# Side-chain swaps in a minibinder against a lantibiotic dehydratase domain

The starting design is a 67-residue, three-helix minibinder that lies against a lantibiotic dehydratase C-terminal domain-containing protein from Bacillales. All structures and binding outcomes here are computed, not measured.

Target: MWRSYHIYTSNRKMFLQILDNLQNEYYNSKFFFVQYVDPIGFHFRLRVQSVEQQNIELKINEYFGNIRILKKVYDPEYTLFMDSLPIYEEYSVELTKFLVSYRDIPPHSYIEDIIKMLLEHFRCNN

Starting binder: SRLERALSVLIEIGDRVRAQTSDPEERLELFKEQARAAYPEGPDAEMVEALLKIKEIADRLDQARRQ

Binder helix 3 runs along the target from Ile87 to Tyr102, with Ile54 among Tyr91, Leu95 and Phe98. Lys53 and Arg60 form salt bridges to the target's Glu94 and Glu90, while helix 1 rests against Tyr110, Ile114, Met117 and His121. Throughout, residues numbered 80 or higher are the target's, and the rest are the binder's. Each mutant is built on and compared with the baseline, the best design so far.

## Leucine 3 to aspartate, leucine 7 to alanine, glutamate 41 to aspartate

Per the model, these swaps probably boost affinity greatly. The binder repositions: residue 3 moves from Tyr110 to Tyr102 and Ile105, and residue 7 from Ile114 and Met117 to Tyr110. Glu4, Phe31 and Arg65 gain contacts, while residue 41 has no stable one before or after. No single swap can take the credit, and all three enter the baseline.

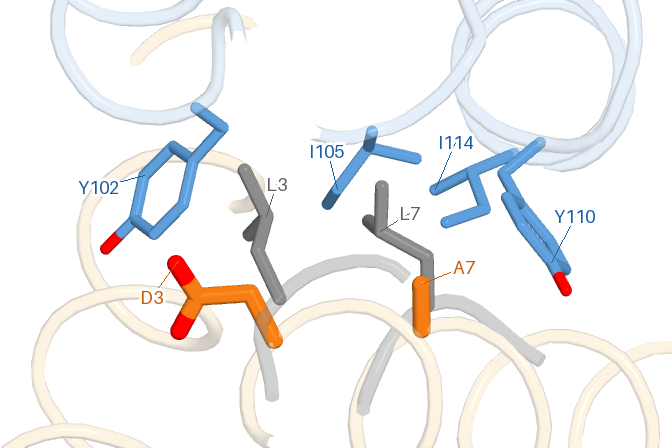
Leucine 3 to aspartate and leucine 7 to alanine near Tyr102, Ile105, Tyr110 and Ile114, with old side chains gray, new ones orange and target residues blue. These views use one predicted model apiece and draw its polar contacts as dashes; some don't hold up in repeat predictions, and the text doesn't count them.

## Aspartate 3 to valine

With valine here, the predicted interaction is strongly disfavoured. Residue 3 leaves Tyr102 and Ile105 for Asp113, Ile114 and Met117, and Glu4, Phe31 and Leu51 lose contacts as the binder moves. A hydrophobic side chain here may encourage a poorer placement.

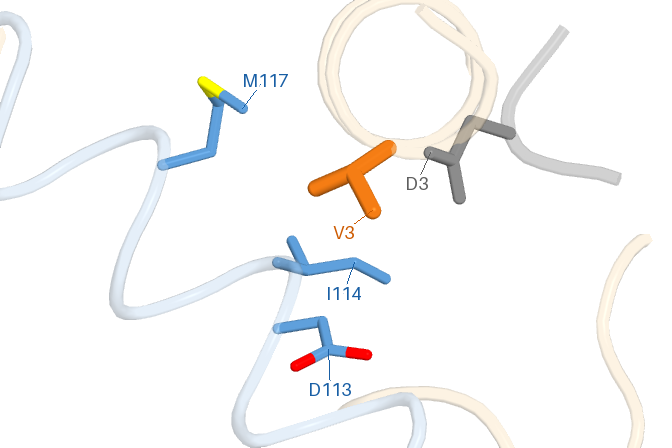
Aspartate 3 to valine, with the target's Asp113, Ile114 and Met117.

## Lysine 53 to tyrosine

Given this swap, the model expects much weaker binding. Tyrosine still touches Glu94 but has no positive charge to keep the salt bridge, which likely explains the drop.

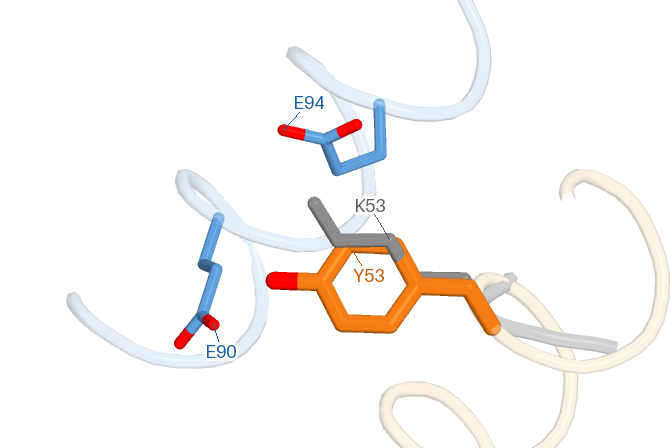
Lysine 53 to tyrosine beside the target's Glu90 and Glu94.

## Leucine 51 to glutamine

This mutant probably loses much of its affinity, according to the model. Leucine reaches Phe98, Ile114 and Leu118, whereas glutamine keeps only Phe98, and the binder resettles with Asp3 and Glu4 off Ile105. A polar amide seems ill suited to this greasy patch.

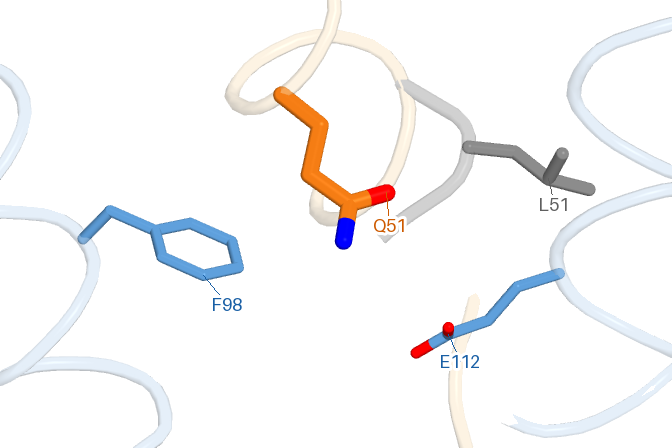
Leucine 51 to glutamine, with the target's Phe98 and Glu112.

## Glutamate 46 to aspartate

The predicted interaction is essentially unaffected. Both acids only graze Tyr102, so shortening the side chain presumably costs little. The baseline keeps glutamate.

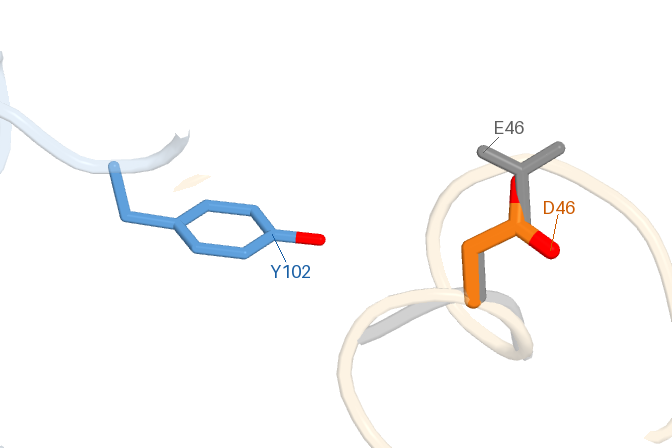
Glutamate 46 to aspartate near the target's Tyr102.

## Isoleucine 11 to phenylalanine, glutamate 46 to lysine, isoleucine 54 to tryptophan

The model expects sharply diminished binding and cannot place this binder reliably. In the baseline, Ile11 meets Tyr110 and Ile114, and Ile54 nestles among Tyr91, Glu94, Leu95 and Phe98. Large rings could crowd either site, though the charge reversal at 46 cannot be excluded.

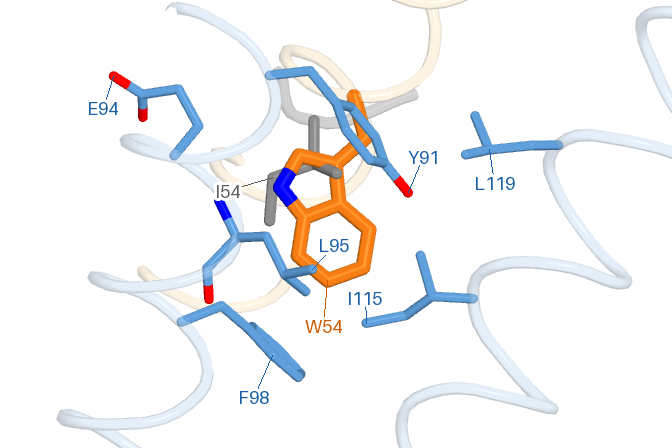
Isoleucine 54 to tryptophan among the target's Tyr91, Glu94, Leu95 and Phe98.

## Proline 24 to lysine, arginine 60 to asparagine

Computed affinity falls steeply, again without a dependable binding position. Neutral asparagine cannot reproduce Arg60's salt bridge to Glu90. Pro24 has no lasting target contact in this baseline, but replacing it could affect helix 2, so either swap may be responsible.

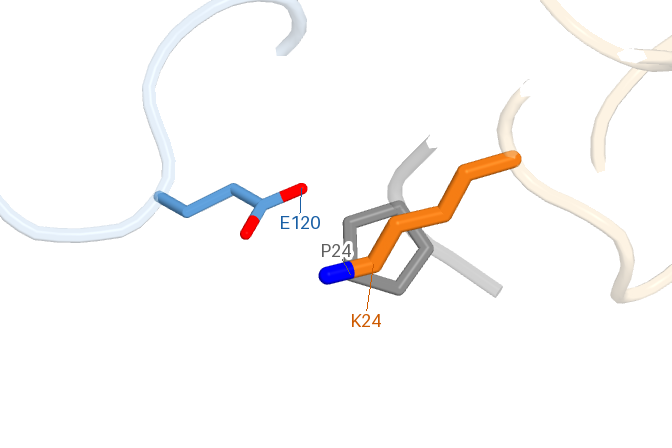
Proline 24 to lysine, overlaid on the baseline's placement, with the target's Glu120.

## Alanine 7 to aspartate, phenylalanine 31 to leucine

Under this pair of swaps, interaction is predicted to be heavily disfavoured. Residue 7 loses Tyr110, residue 31 trades Met117 for His121, and the displaced binder pulls Asp3 and Glu4 off Ile105. Adding a charge by a hydrophobic surface and removing a ring are both plausible causes.

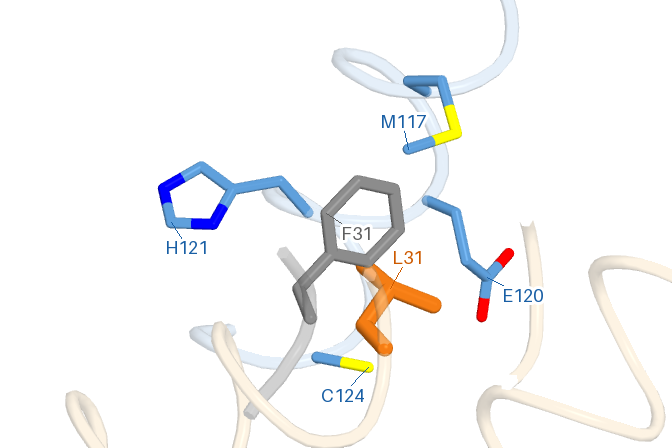
Phenylalanine 31 to leucine, with the target's Met117, Glu120, His121 and Cys124.

## Aspartate 3 to asparagine, alanine 7 to leucine

Here the model expects improved binding. Asn3 keeps aspartate's contacts with Tyr102 and Ile105. Where alanine touches only Tyr110, leucine also reaches Ile105, Ile111 and Ile114. The starting residue thus returns to different neighbours and plausibly fills this space better, although the swaps are not separated. Both join the baseline.

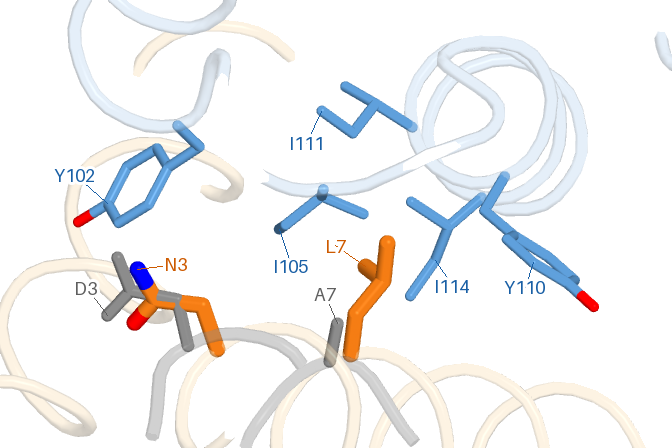
Aspartate 3 to asparagine and alanine 7 to leucine, with Tyr102, Ile105, Tyr110, Ile111 and Ile114.

## Phenylalanine 31 to isoleucine

Per the model, this swap probably lowers affinity a great deal. Phe31, on helix 2, now lies against Leu118. Isoleucine meets Phe122 instead, and the binder slides, taking Asn3 and Glu4 away from Ile105. The ring may help hold the whole binder in position.

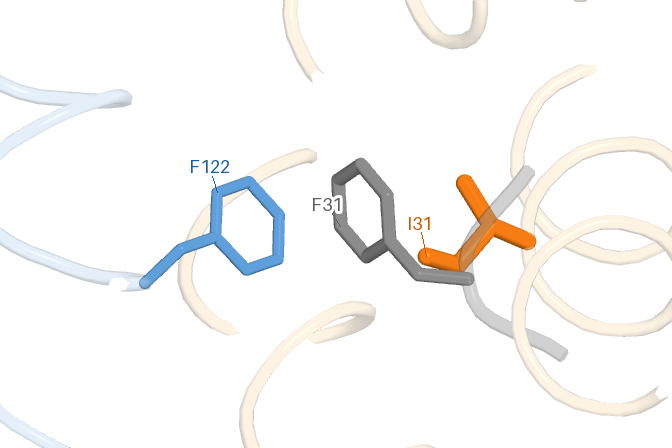
Phenylalanine 31 to isoleucine beside the target's Phe122.

## Leucine 51 to valine, isoleucine 54 to leucine

The modelled interaction is strongly disfavoured. Val51 keeps Phe98 and Ile115 and adds Ile114, while Leu54 keeps all of isoleucine's partners. Asn3 and Glu4 lose contacts, but the contacts at the swapped sites do not explain the drop. Exact side-chain shape may matter.

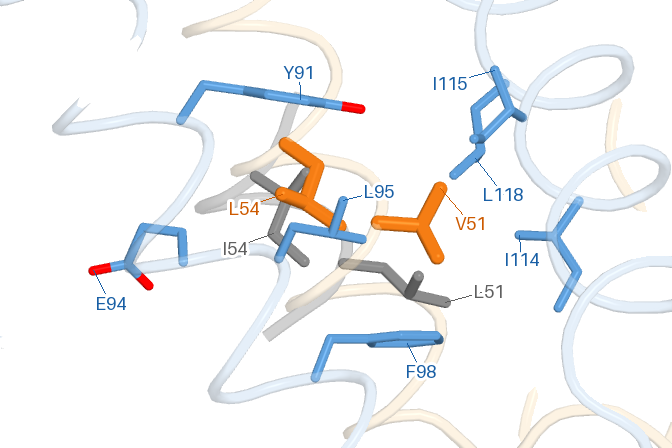
Leucine 51 to valine and isoleucine 54 to leucine, with Tyr91, Leu95, Phe98, Ile114 and Ile115.

## Lysine 55 to valine

Given valine, the model expects better binding. Lysine lies against Leu118 and Leu119 and hydrogen bonds to the Leu118 backbone, whereas valine touches Phe122. Val17 also gains Phe122, and Arg18 and Arg27 engage His121, though Asn3 and Glu4 each lose a partner. A compact, uncharged residue may let this end of the target nestle in. Val55 joins the baseline.

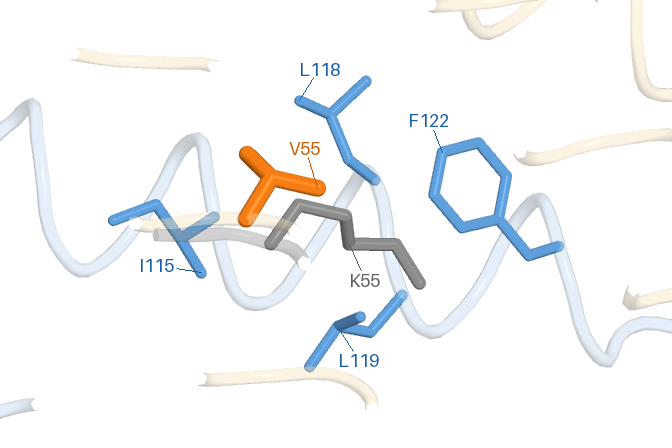
Lysine 55 to valine among the target's Ile115, Leu118, Leu119 and Phe122.

## Arginine 27 to tryptophan, alanine 50 to leucine, arginine 65 to phenylalanine

Predicted affinity drops substantially. Arg27 hydrogen bonds to Asn126 and the backbone of His121, Phe122 and Cys124, while tryptophan merely rests against Leu118 and Phe122. Residue 50 stays on Phe98, and Phe65 adds Leu80 to its Phe81 contact. The lost hydrogen bonds are the leading suspect, but that swap is not isolated.

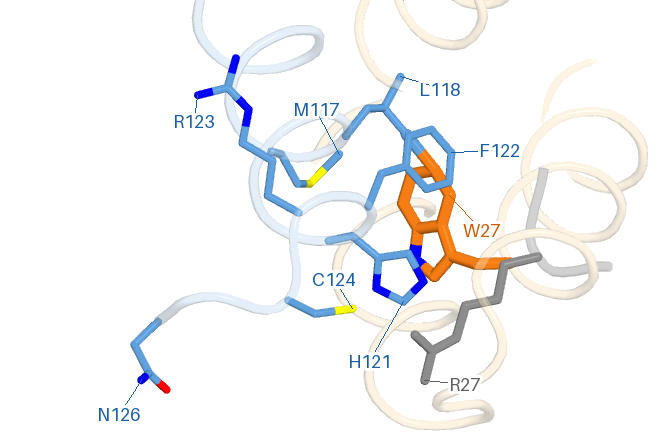
Arginine 27 to tryptophan, with the target's Leu118, His121, Phe122, Cys124 and Asn126.

## Phenylalanine 31 to isoleucine, with valine 55 present

On this baseline too, interaction is predicted to be strongly disfavoured. Phenylalanine spans Leu118 and Phe122, but isoleucine reaches only Phe122, and Val17, Arg18 and Leu61 lose contacts. The smaller, branched side chain apparently cannot stand in for the ring.

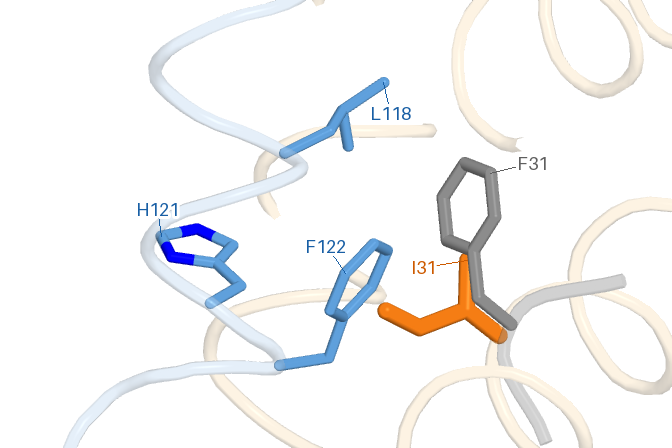
Phenylalanine 31 to isoleucine, with the target's Leu118, His121 and Phe122.

## Proline 24 to asparagine

The model expects diminished binding. Proline only brushes Phe122 and Arg123, while asparagine contacts both and hydrogen bonds to the Phe122 backbone. However, Arg27 loses its own bond to that backbone, and Asn3 and Val17 lose contacts. The new hydrogen bond may simply displace a more useful one.

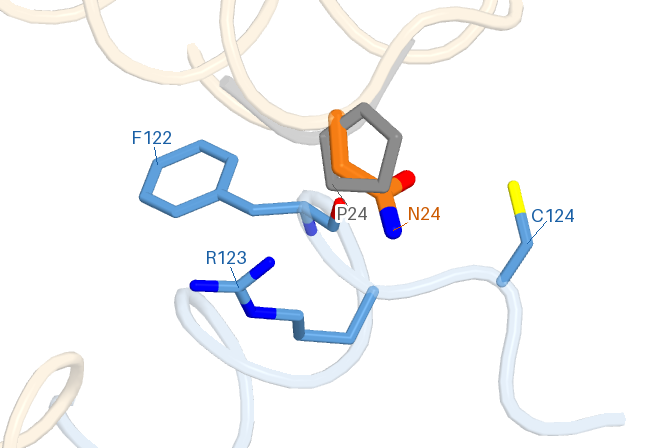
Proline 24 to asparagine beside the target's Phe122, Arg123 and Cys124.

## Arginine 18 to lysine, phenylalanine 31 to leucine

Per the model, these swaps probably lower affinity. Lys18 keeps His121 and a hydrogen bond with Asn126 but loses Cys124. Leu31 gives up Leu118 and Phe122 and finds no stable replacement. That fits the other results at 31, though lysine may contribute.

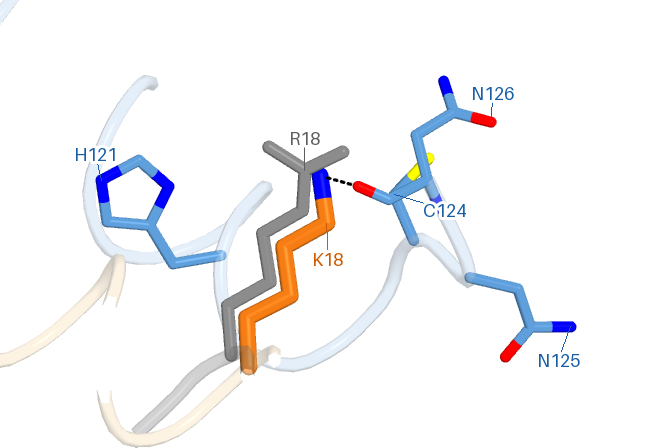
Arginine 18 to lysine, with the target's His121, Cys124, Asn125 and Asn126.

## Glutamate 46 to aspartate, methionine 47 to histidine

This mutant's predicted interaction is heavily disfavoured. Asp46 still just skims Tyr102, and His47 keeps methionine's contacts with Phe98 and Tyr102, including the backbone hydrogen bond. Yet Leu7, Leu51 and Leu61 each lose a partner. Since Asp46 alone is neutral on an earlier baseline, the stiffer, more polar histidine is the likelier cause.

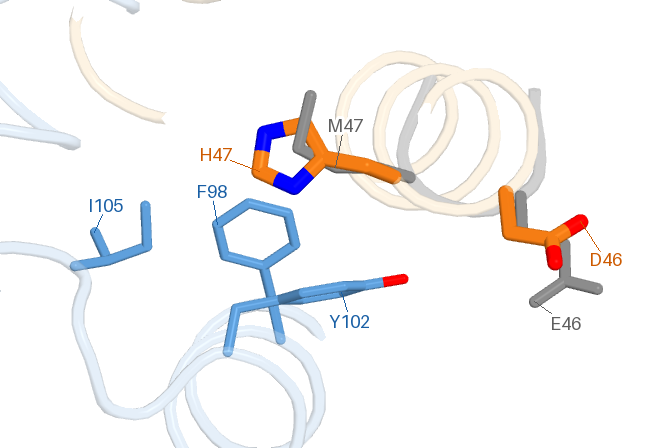
Glutamate 46 to aspartate and methionine 47 to histidine, with Phe98, Tyr102 and Ile105.

## The best design

The best design carries leucine 3 to asparagine, glutamate 41 to aspartate and lysine 55 to valine, with leucine restored at 7. It is predicted to bind far better than the start, through a confidently modelled interface.

Final binder: SRNERALSVLIEIGDRVRAQTSDPEERLELFKEQARAAYPDGPDAEMVEALLKIVEIADRLDQARRQ

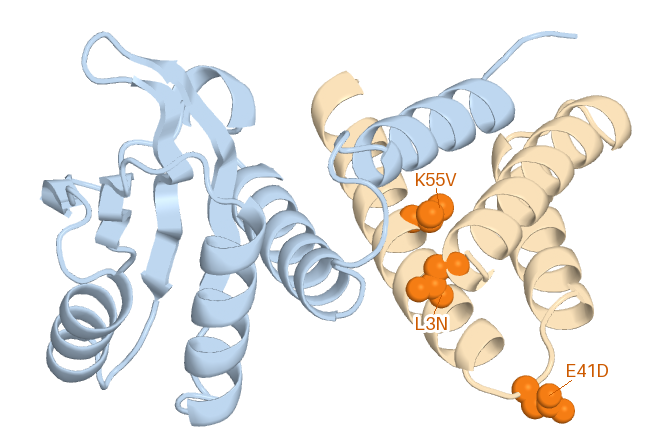
The final complex, with the target pale blue, the binder pale orange and side chains that differ from the start as orange spheres.

## What this target wants

The predictions favour a hydrophobic centre with closely fitted shapes: binder Met47, Leu51 and Ile54 around the target's Phe98, and Leu61 against Ile87, Tyr88 and Tyr91. On helix 1, they favour a small polar residue at 3 near Asp104 and Ile105, then Leu7 and Ile11 against Ile114. Around the target's Phe122, they favour an aromatic ring at 31 and a compact valine at 55.

At the edges, the favoured design has positive charges at 53 and 60 for Glu94 and Glu90, and acids at 59 and 62 facing Arg123. Arg18 and Arg27 hydrogen bond to the target's tail, and proline stays at 24.

The modelled results argue against valine at 3, glutamine at 51, a smaller aliphatic residue at 31, and giving up the salt bridge at 53. More tentatively, since these come from combined swaps, they discourage bulky rings at 11, 27 and 54, histidine at 47, and even conservative reshaping of the centre.